Design review of a minibinder against a bacterial cupin domain-containing protein

The target, a cupin domain-containing protein: MIIKGGELPASGGRKPYPIEGRQVPIQHFVVRVTTPDNPFPPHKHEQGELWYIIEGQAIVTLDGQDHLVEAGDLIVLEPWVEHGLRAEGQVTWICMG

The starting design, a 74-residue minibinder: MSFYDELDDAAQDAGFAFSAAPDSEEAEAAFERVFDDLMDRLRRKGVSERKLEHAREQFEAVLDWLRRNMRRSR

Modelled complex:
Amino acid sequence: MIIKGGELPASGGRKPYPIEGRQVPIQHFVVRVTTPDNPFPPHKHEQGELWYIIEGQAIVTLDGQDHLVEAGDLIVLEPWVEHGLRAEGQVTWICMG
Amino acid sequence: MSFYDELDDAAQDAGFAFSAAPDSEEAEAAFERVFDDLMDRLRRKGVSERKLEHAREQFEAVLDWLRRNMRRSR
């Protein structure tokens, strides 16, 4: 099965890939775009996640500590780690879990 | 869509709605609409009261963060 990203709808700064219910290790895969006007405020939950930076730079908040990240970086979010992301420019990134 | 996916998407929507508003009063109102919409969706899904309470707690923290980091004159 191949999902063509160019054929998917995008709104609200996100492009969800339709993998829910597929027999794969994750159930959520979303390409997100963040700019100064649509930050991803810090929050936490039981589900772990992975974030991957495709293009640009971002400031990632982990348990109240800010980290500069750039293209090629992987952010590992274990359960209950507080996590947020913001950018001074544009960053394109993957949110999956 | 899972409960946790709902939180992630709503947090992004809250960030945008708060930031795009023309002033602080509209920013608070826009945030409240995103939060109310989230809570309505979660109730329709039948999520537990514990999960509803968790969502409330996270959105209180989100609002506090937005107030501190998206400050504006007026």

The site combines strand residues of the target, including R14, H28 and R32, with a loop from P36 to Q47 that presents prolines, F40 and two histidines. The binder's first helix places D9, Q12 and D13 by the arginines and Y4, L7 and D8 by the loop histidines, while its third helix lies along target P39 to K44. All structures and outcomes here are computed, and none is confirmed by experiment. Each trial is compared with its parent, the best design up to that point.

Trial 1 makes D5L in the first helix, where the aspartate rests against target H28 and hydrogen bonds to it. Predicted affinity rises, and D5L is carried forward. The leucine still lies against H28, although that hydrogen bond is gone, as is one from binder Y4 to target E46. Nonpolar contact with the histidine ring may be worth more here than the polar bond.

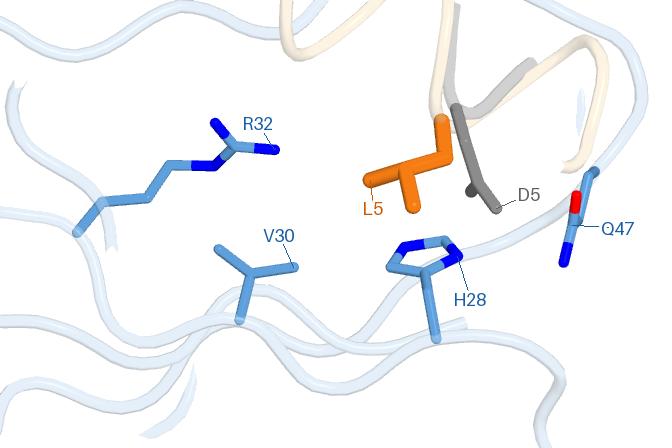
D5L beside target H28, V30, R32 and Q47, with the old side chain gray, the new one orange and target residues blue. Dashes in these pictures mark polar contacts in a single prediction; the text follows the consensus of the predictions, so the two can differ.

Trial 2, D9E, lengthens an aspartate that forms salt bridges with target R14 and R32. The design ranks far worse. The glutamate still touches R14 and keeps a backbone hydrogen bond, but both bridges disappear, and binder Q12 loses its bond to the backbone of target G13. Since the charge is unchanged, the extra methylene probably moves the carboxylate out of position.

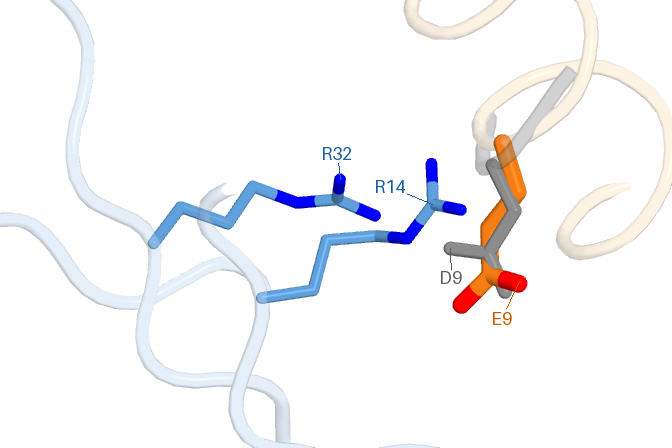
D9E with target R14 and R32.

In trial 3, D13Y replaces the binder's other salt-bridge partner for target R14. The modelled interaction gets much weaker. The tyrosine finds no lasting contact, binder Q12 loses its hydrogen bonds to target G13 and R14, and binder M1 loses its bond to target E20. D13 may hold the arginine where neighboring residues can use it.

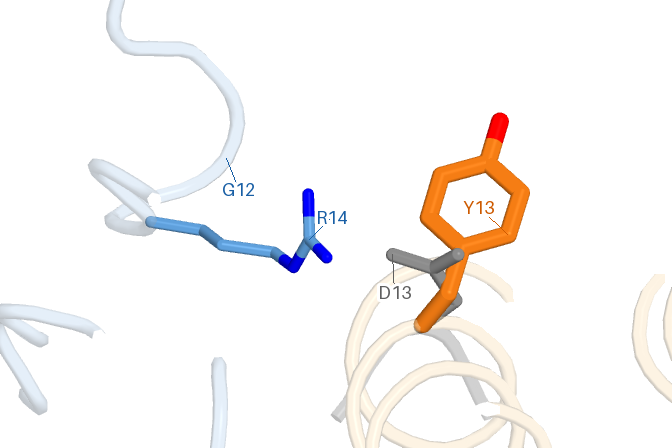
D13Y near target G12 and R14.

Trial 4 tests D8M. The aspartate touches target F40 and hydrogen bonds to H43, but sits near the like charge of target E49. Predicted affinity falls sharply. Methionine fits against target F40, H43, E49 and C95 without the hydrogen bond, which suggests that polar bonding matters more in this pocket than filling space or relieving repulsion.

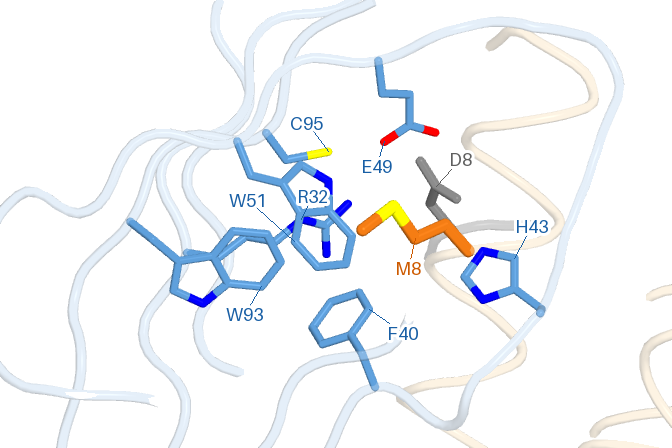
D8M among target residues including F40, H43, E49 and C95.

Trial 5 moves to the third helix with W65Y, where the tryptophan covers target P39, P41, P42 and R86. This mutation ranks far worse than the parent. Tyrosine keeps the prolines but no longer reaches R86, so the larger indole is probably needed to span the patch.

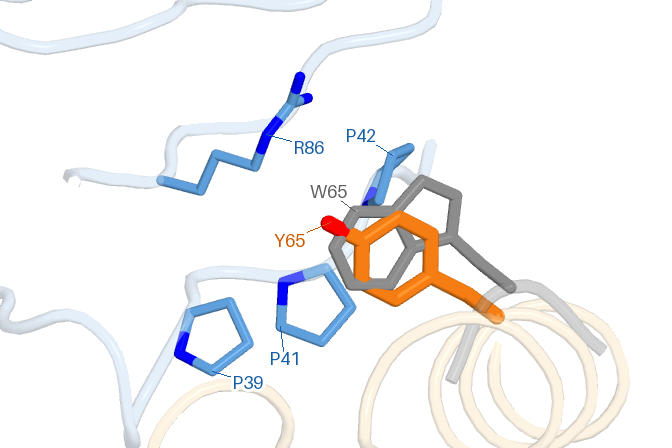
W65Y against target P39, P41, P42 and R86.

Trial 6 combines Q58L and L66E. The glutamine lies against target K44 and bonds to its backbone, while the leucine rests on target P41. The modelled interaction weakens greatly. L58 shifts to target H43, E66 only grazes P41, and several first-helix contacts rearrange. Losing the backbone bond and placing a charge beside proline could each be costly, but this trial cannot separate them.

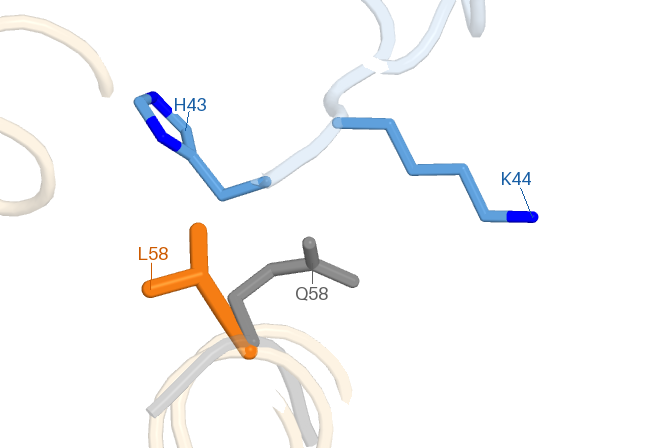
Q58L with target H43 and K44.

Trial 7, D9Y, puts a ring in place of the aspartate that bridges target R14 and R32. The design ranks worse. Tyrosine loses both salt bridges but lies against target R14 and V30, and binder A11 gains contact with target F40. The added packing may explain why the loss is smaller than with glutamate.

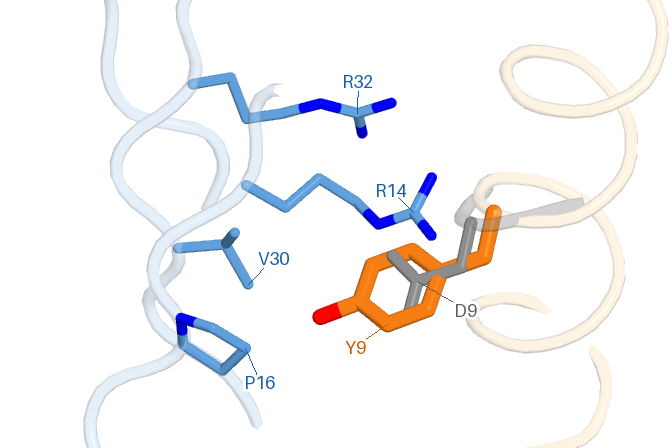
D9Y beside target R14, P16, V30 and R32.

In trial 8, L7F enlarges a leucine that sits against target H45. Predicted affinity falls. The phenylalanine contacts target H43 instead, and the ring may simply fit this edge of the loop less well.

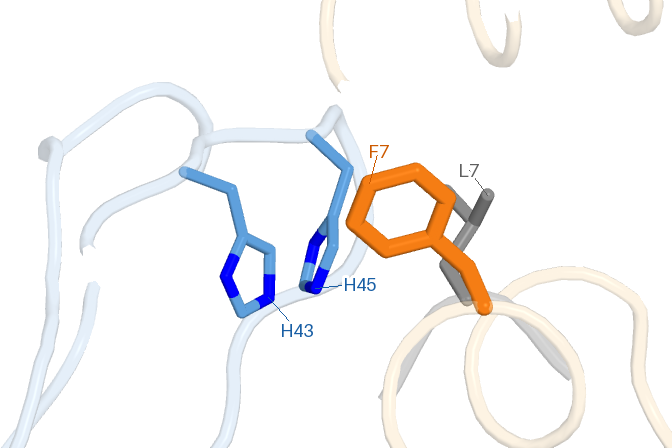
L7F with target H43 and H45.

Trial 9 makes D8Q, exchanging the acid by target F40, H43 and E49 for a longer, neutral amide. The modelled interaction gets weaker, even though glutamine hydrogen bonds to target H43, H45, E49 and H83. Elsewhere, binder Q12, S19 and L66 lose contacts with target G13, D37 and P41, respectively. As with methionine, the longer side chain may gain local contacts by displacing the rest of the binder.

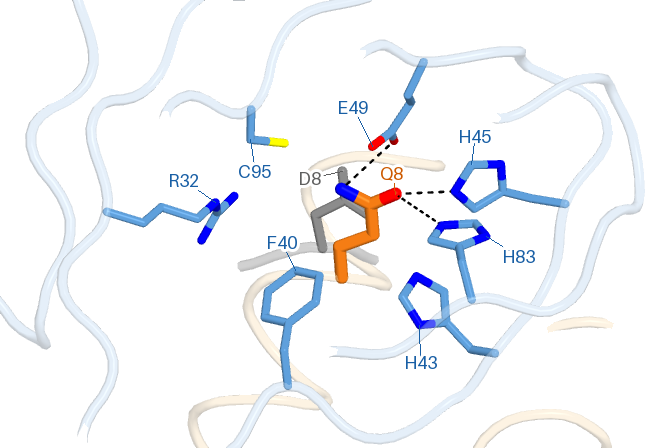
D8Q among target residues including F40, H43, H45, E49 and H83.

Trial 10 introduces L7Y at the leucine next to target H45. It ranks far worse. Tyrosine touches both H43 and H45 of the target, while binder M1 loses its backbone hydrogen bond to target E20. Together with L7F, this suggests that aromatic bulk is poorly accommodated here.

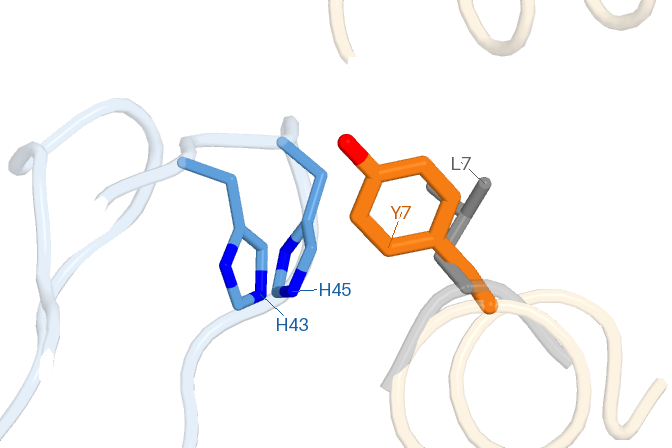
L7Y with target H43 and H45.

Trial 11 is Q12M. The glutamine hydrogen bonds to target R14, R32 and the G13 backbone, and also leans on F40. Predicted affinity drops steeply. Methionine, similar in size, touches G13, R14 and F40 but makes none of those bonds, pointing to the amide as the useful part.

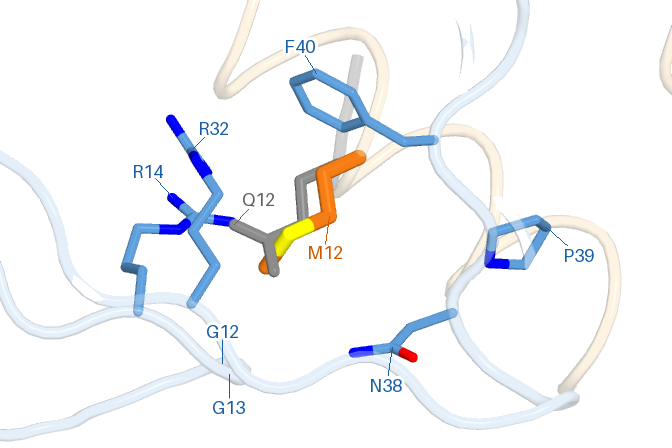
Q12M among target residues including G13, R14, R32 and F40.

Trial 12 makes A11V at an alanine that only brushes target P39, P41 and H43. The modelled interaction gets stronger, and the parent now carries D5L and A11V. Valine settles against target F40, P41 and H43, apparently filling a small gap without disturbing other contacts.

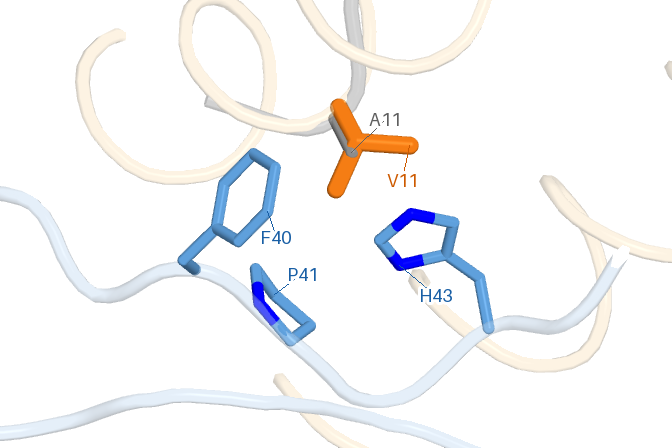
A11V beside target F40, P41 and H43.

Trial 13 pairs L5E, at the leucine on target H28, with D9Q, at the aspartate between target R14 and R32. The pair ranks far worse. E5 still touches H28 and Q9 still touches R14, but the salt bridges from binder positions 9 and 13 are all lost. That fits the earlier results at position 9, although L5E may contribute.

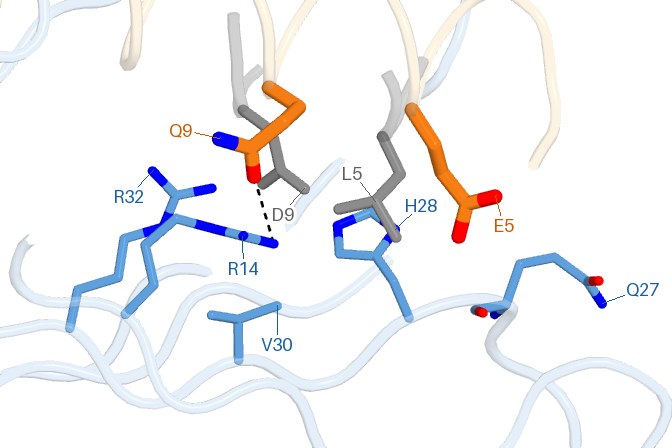
L5E and D9Q with target R14, Q27, H28, V30 and R32.

In trial 14, D9L replaces the same arginine-bridging aspartate, and F16W enlarges a ring resting on target N38. Predicted affinity falls a long way. L9 stays against target R14 without salt bridges, and W16 remains on N38. The missing carboxylate is a likely cause, though the tryptophan's effect is not isolated.

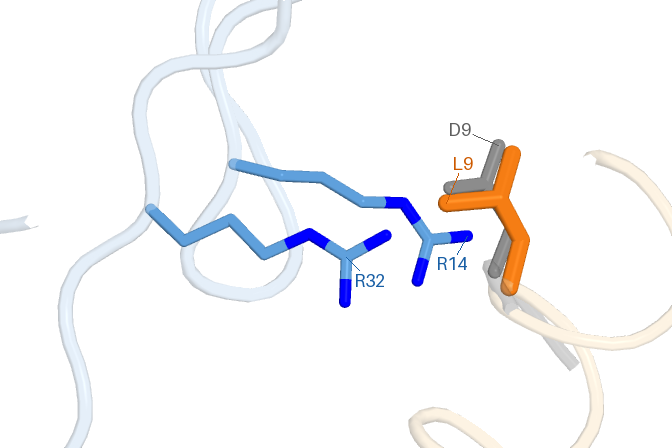
D9L with target R14 and R32.

Trial 15 joins Y4E with V62F. The tyrosine lies along target H45, E46 and Q47, and the valine sits on target P41. The modelled interaction becomes much weaker. E4 keeps H45 and Q47, F62 touches P41 and H43, and binder D9 loses its backbone hydrogen bond to target R14. An added acid near target E46 and E49, or extra bulk against the loop, could be responsible.

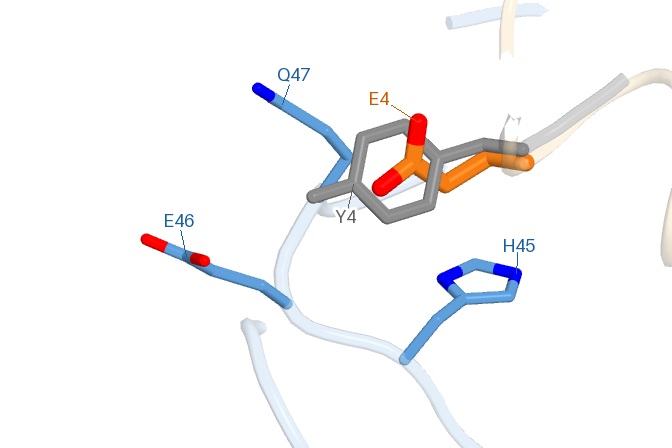
Y4E beside target H45, E46 and Q47.

Trial 16, D13S, shortens and neutralizes an aspartate paired with target R14. The result ranks far worse. Serine hydrogen bonds to R14, but the salt bridge is gone, and so is the one from binder D9 to that arginine. As with D13Y, the charge at position 13 seems to support the surrounding network.

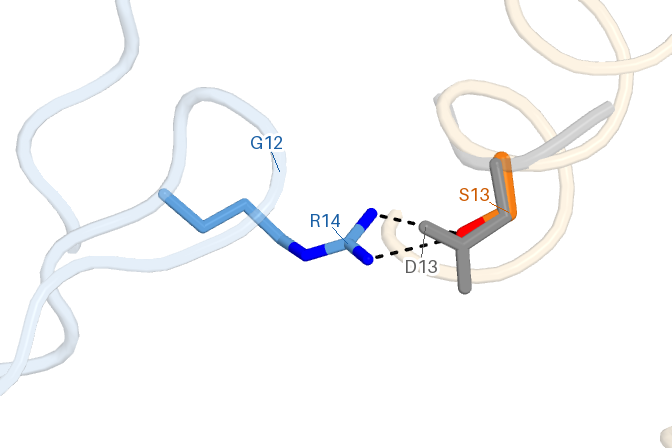
D13S near target G12 and R14.

Trial 17 makes L7E, at a leucine that in this parent only skims target H45. Predicted affinity falls. Glutamate's contact is just as faint, and binder H54 gains contact with H45, so the contacts do not explain the loss.

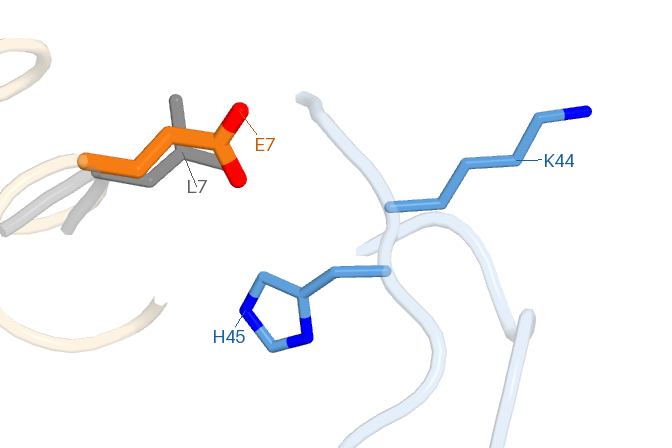
L7E with target K44 and H45.

In trial 18, L66A trims the leucine on target P41. The modelled interaction is far weaker. Alanine makes no stable contact, binder W65 leaves target R86, and binder D9 and Q12 lose hydrogen bonds to target R14 and G13, respectively. The leucine probably helps seat both helices.

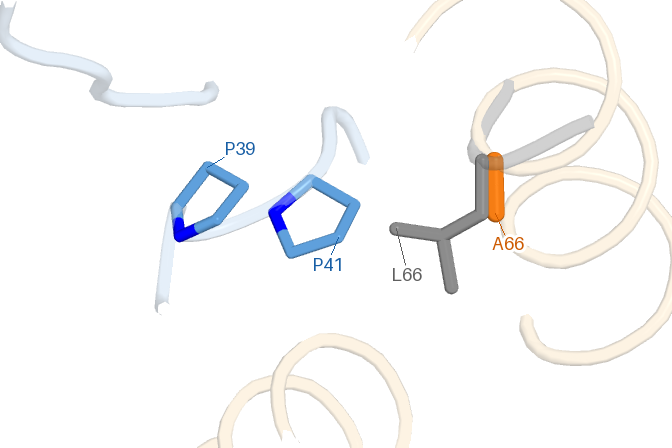
L66A beside target P39 and P41.

Trial 19 combines Y4H, at the tyrosine along target H45, E46 and Q47, with F16A, at the ring on target N38. The design ranks better, and both mutations are kept. H4 hydrogen bonds to target H28 and nestles among H28, H45, Q47 and E49, while A16 still touches N38. The histidine's new contacts are a plausible reason, but neither mutation is tested alone.

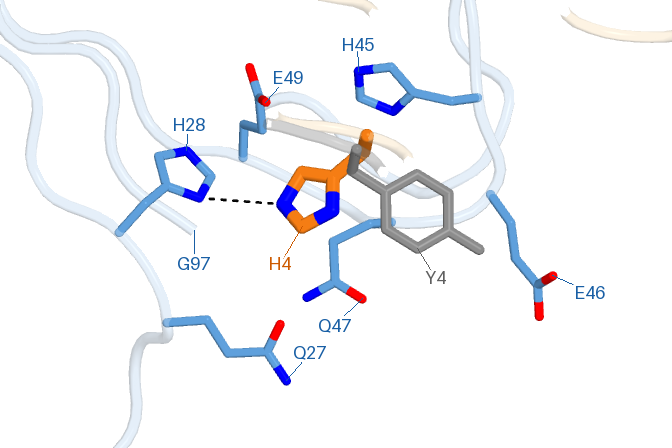
Y4H among target residues including H28, H45, Q47 and E49.

The best design overall carries Y4H, D5L, A11V and F16A, and ranks far better than the start.

Its sequence: MSFHLELDDAVQDAGAAFSAAPDSEEAEAAFERVFDDLMDRLRRKGVSERKLEHAREQFEAVLDWLRRNMRRSR

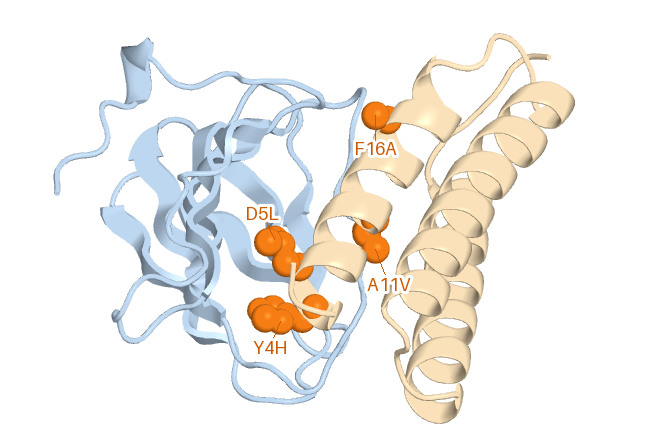
The whole final complex, with the target pale blue, the binder pale orange and side chains that differ from the start as orange spheres.

Against this target, the predictions favor a closely fitted polar cluster facing R14 and R32: aspartates at binder positions 9 and 13 and glutamine at 12. Every trial that alters one of them ranks worse, even when the charge is preserved. They also favor a short aspartate at binder position 8, bonded to target H43 and H45, despite the nearby E49.

Along the target's P39 to H43 stretch, the predictions favor nonpolar cover, with valine at binder position 11, tryptophan at 65 and leucine at 66. Leucine at binder position 5 suits target H28. Binder H4 and A16 are supported only as a pair, and the case for keeping Q58 and V62 also rests on double mutations.

The changes to avoid, by these predictions, are longer side chains at binder positions 8 and 9, loss of charge at 9 or 13, loss of the amide at 12, an aromatic or acidic residue in place of leucine at 7, and smaller side chains at 65 or 66. Extra local contacts are a poor guide when they come at the expense of the polar network or the packing on the proline-rich loop.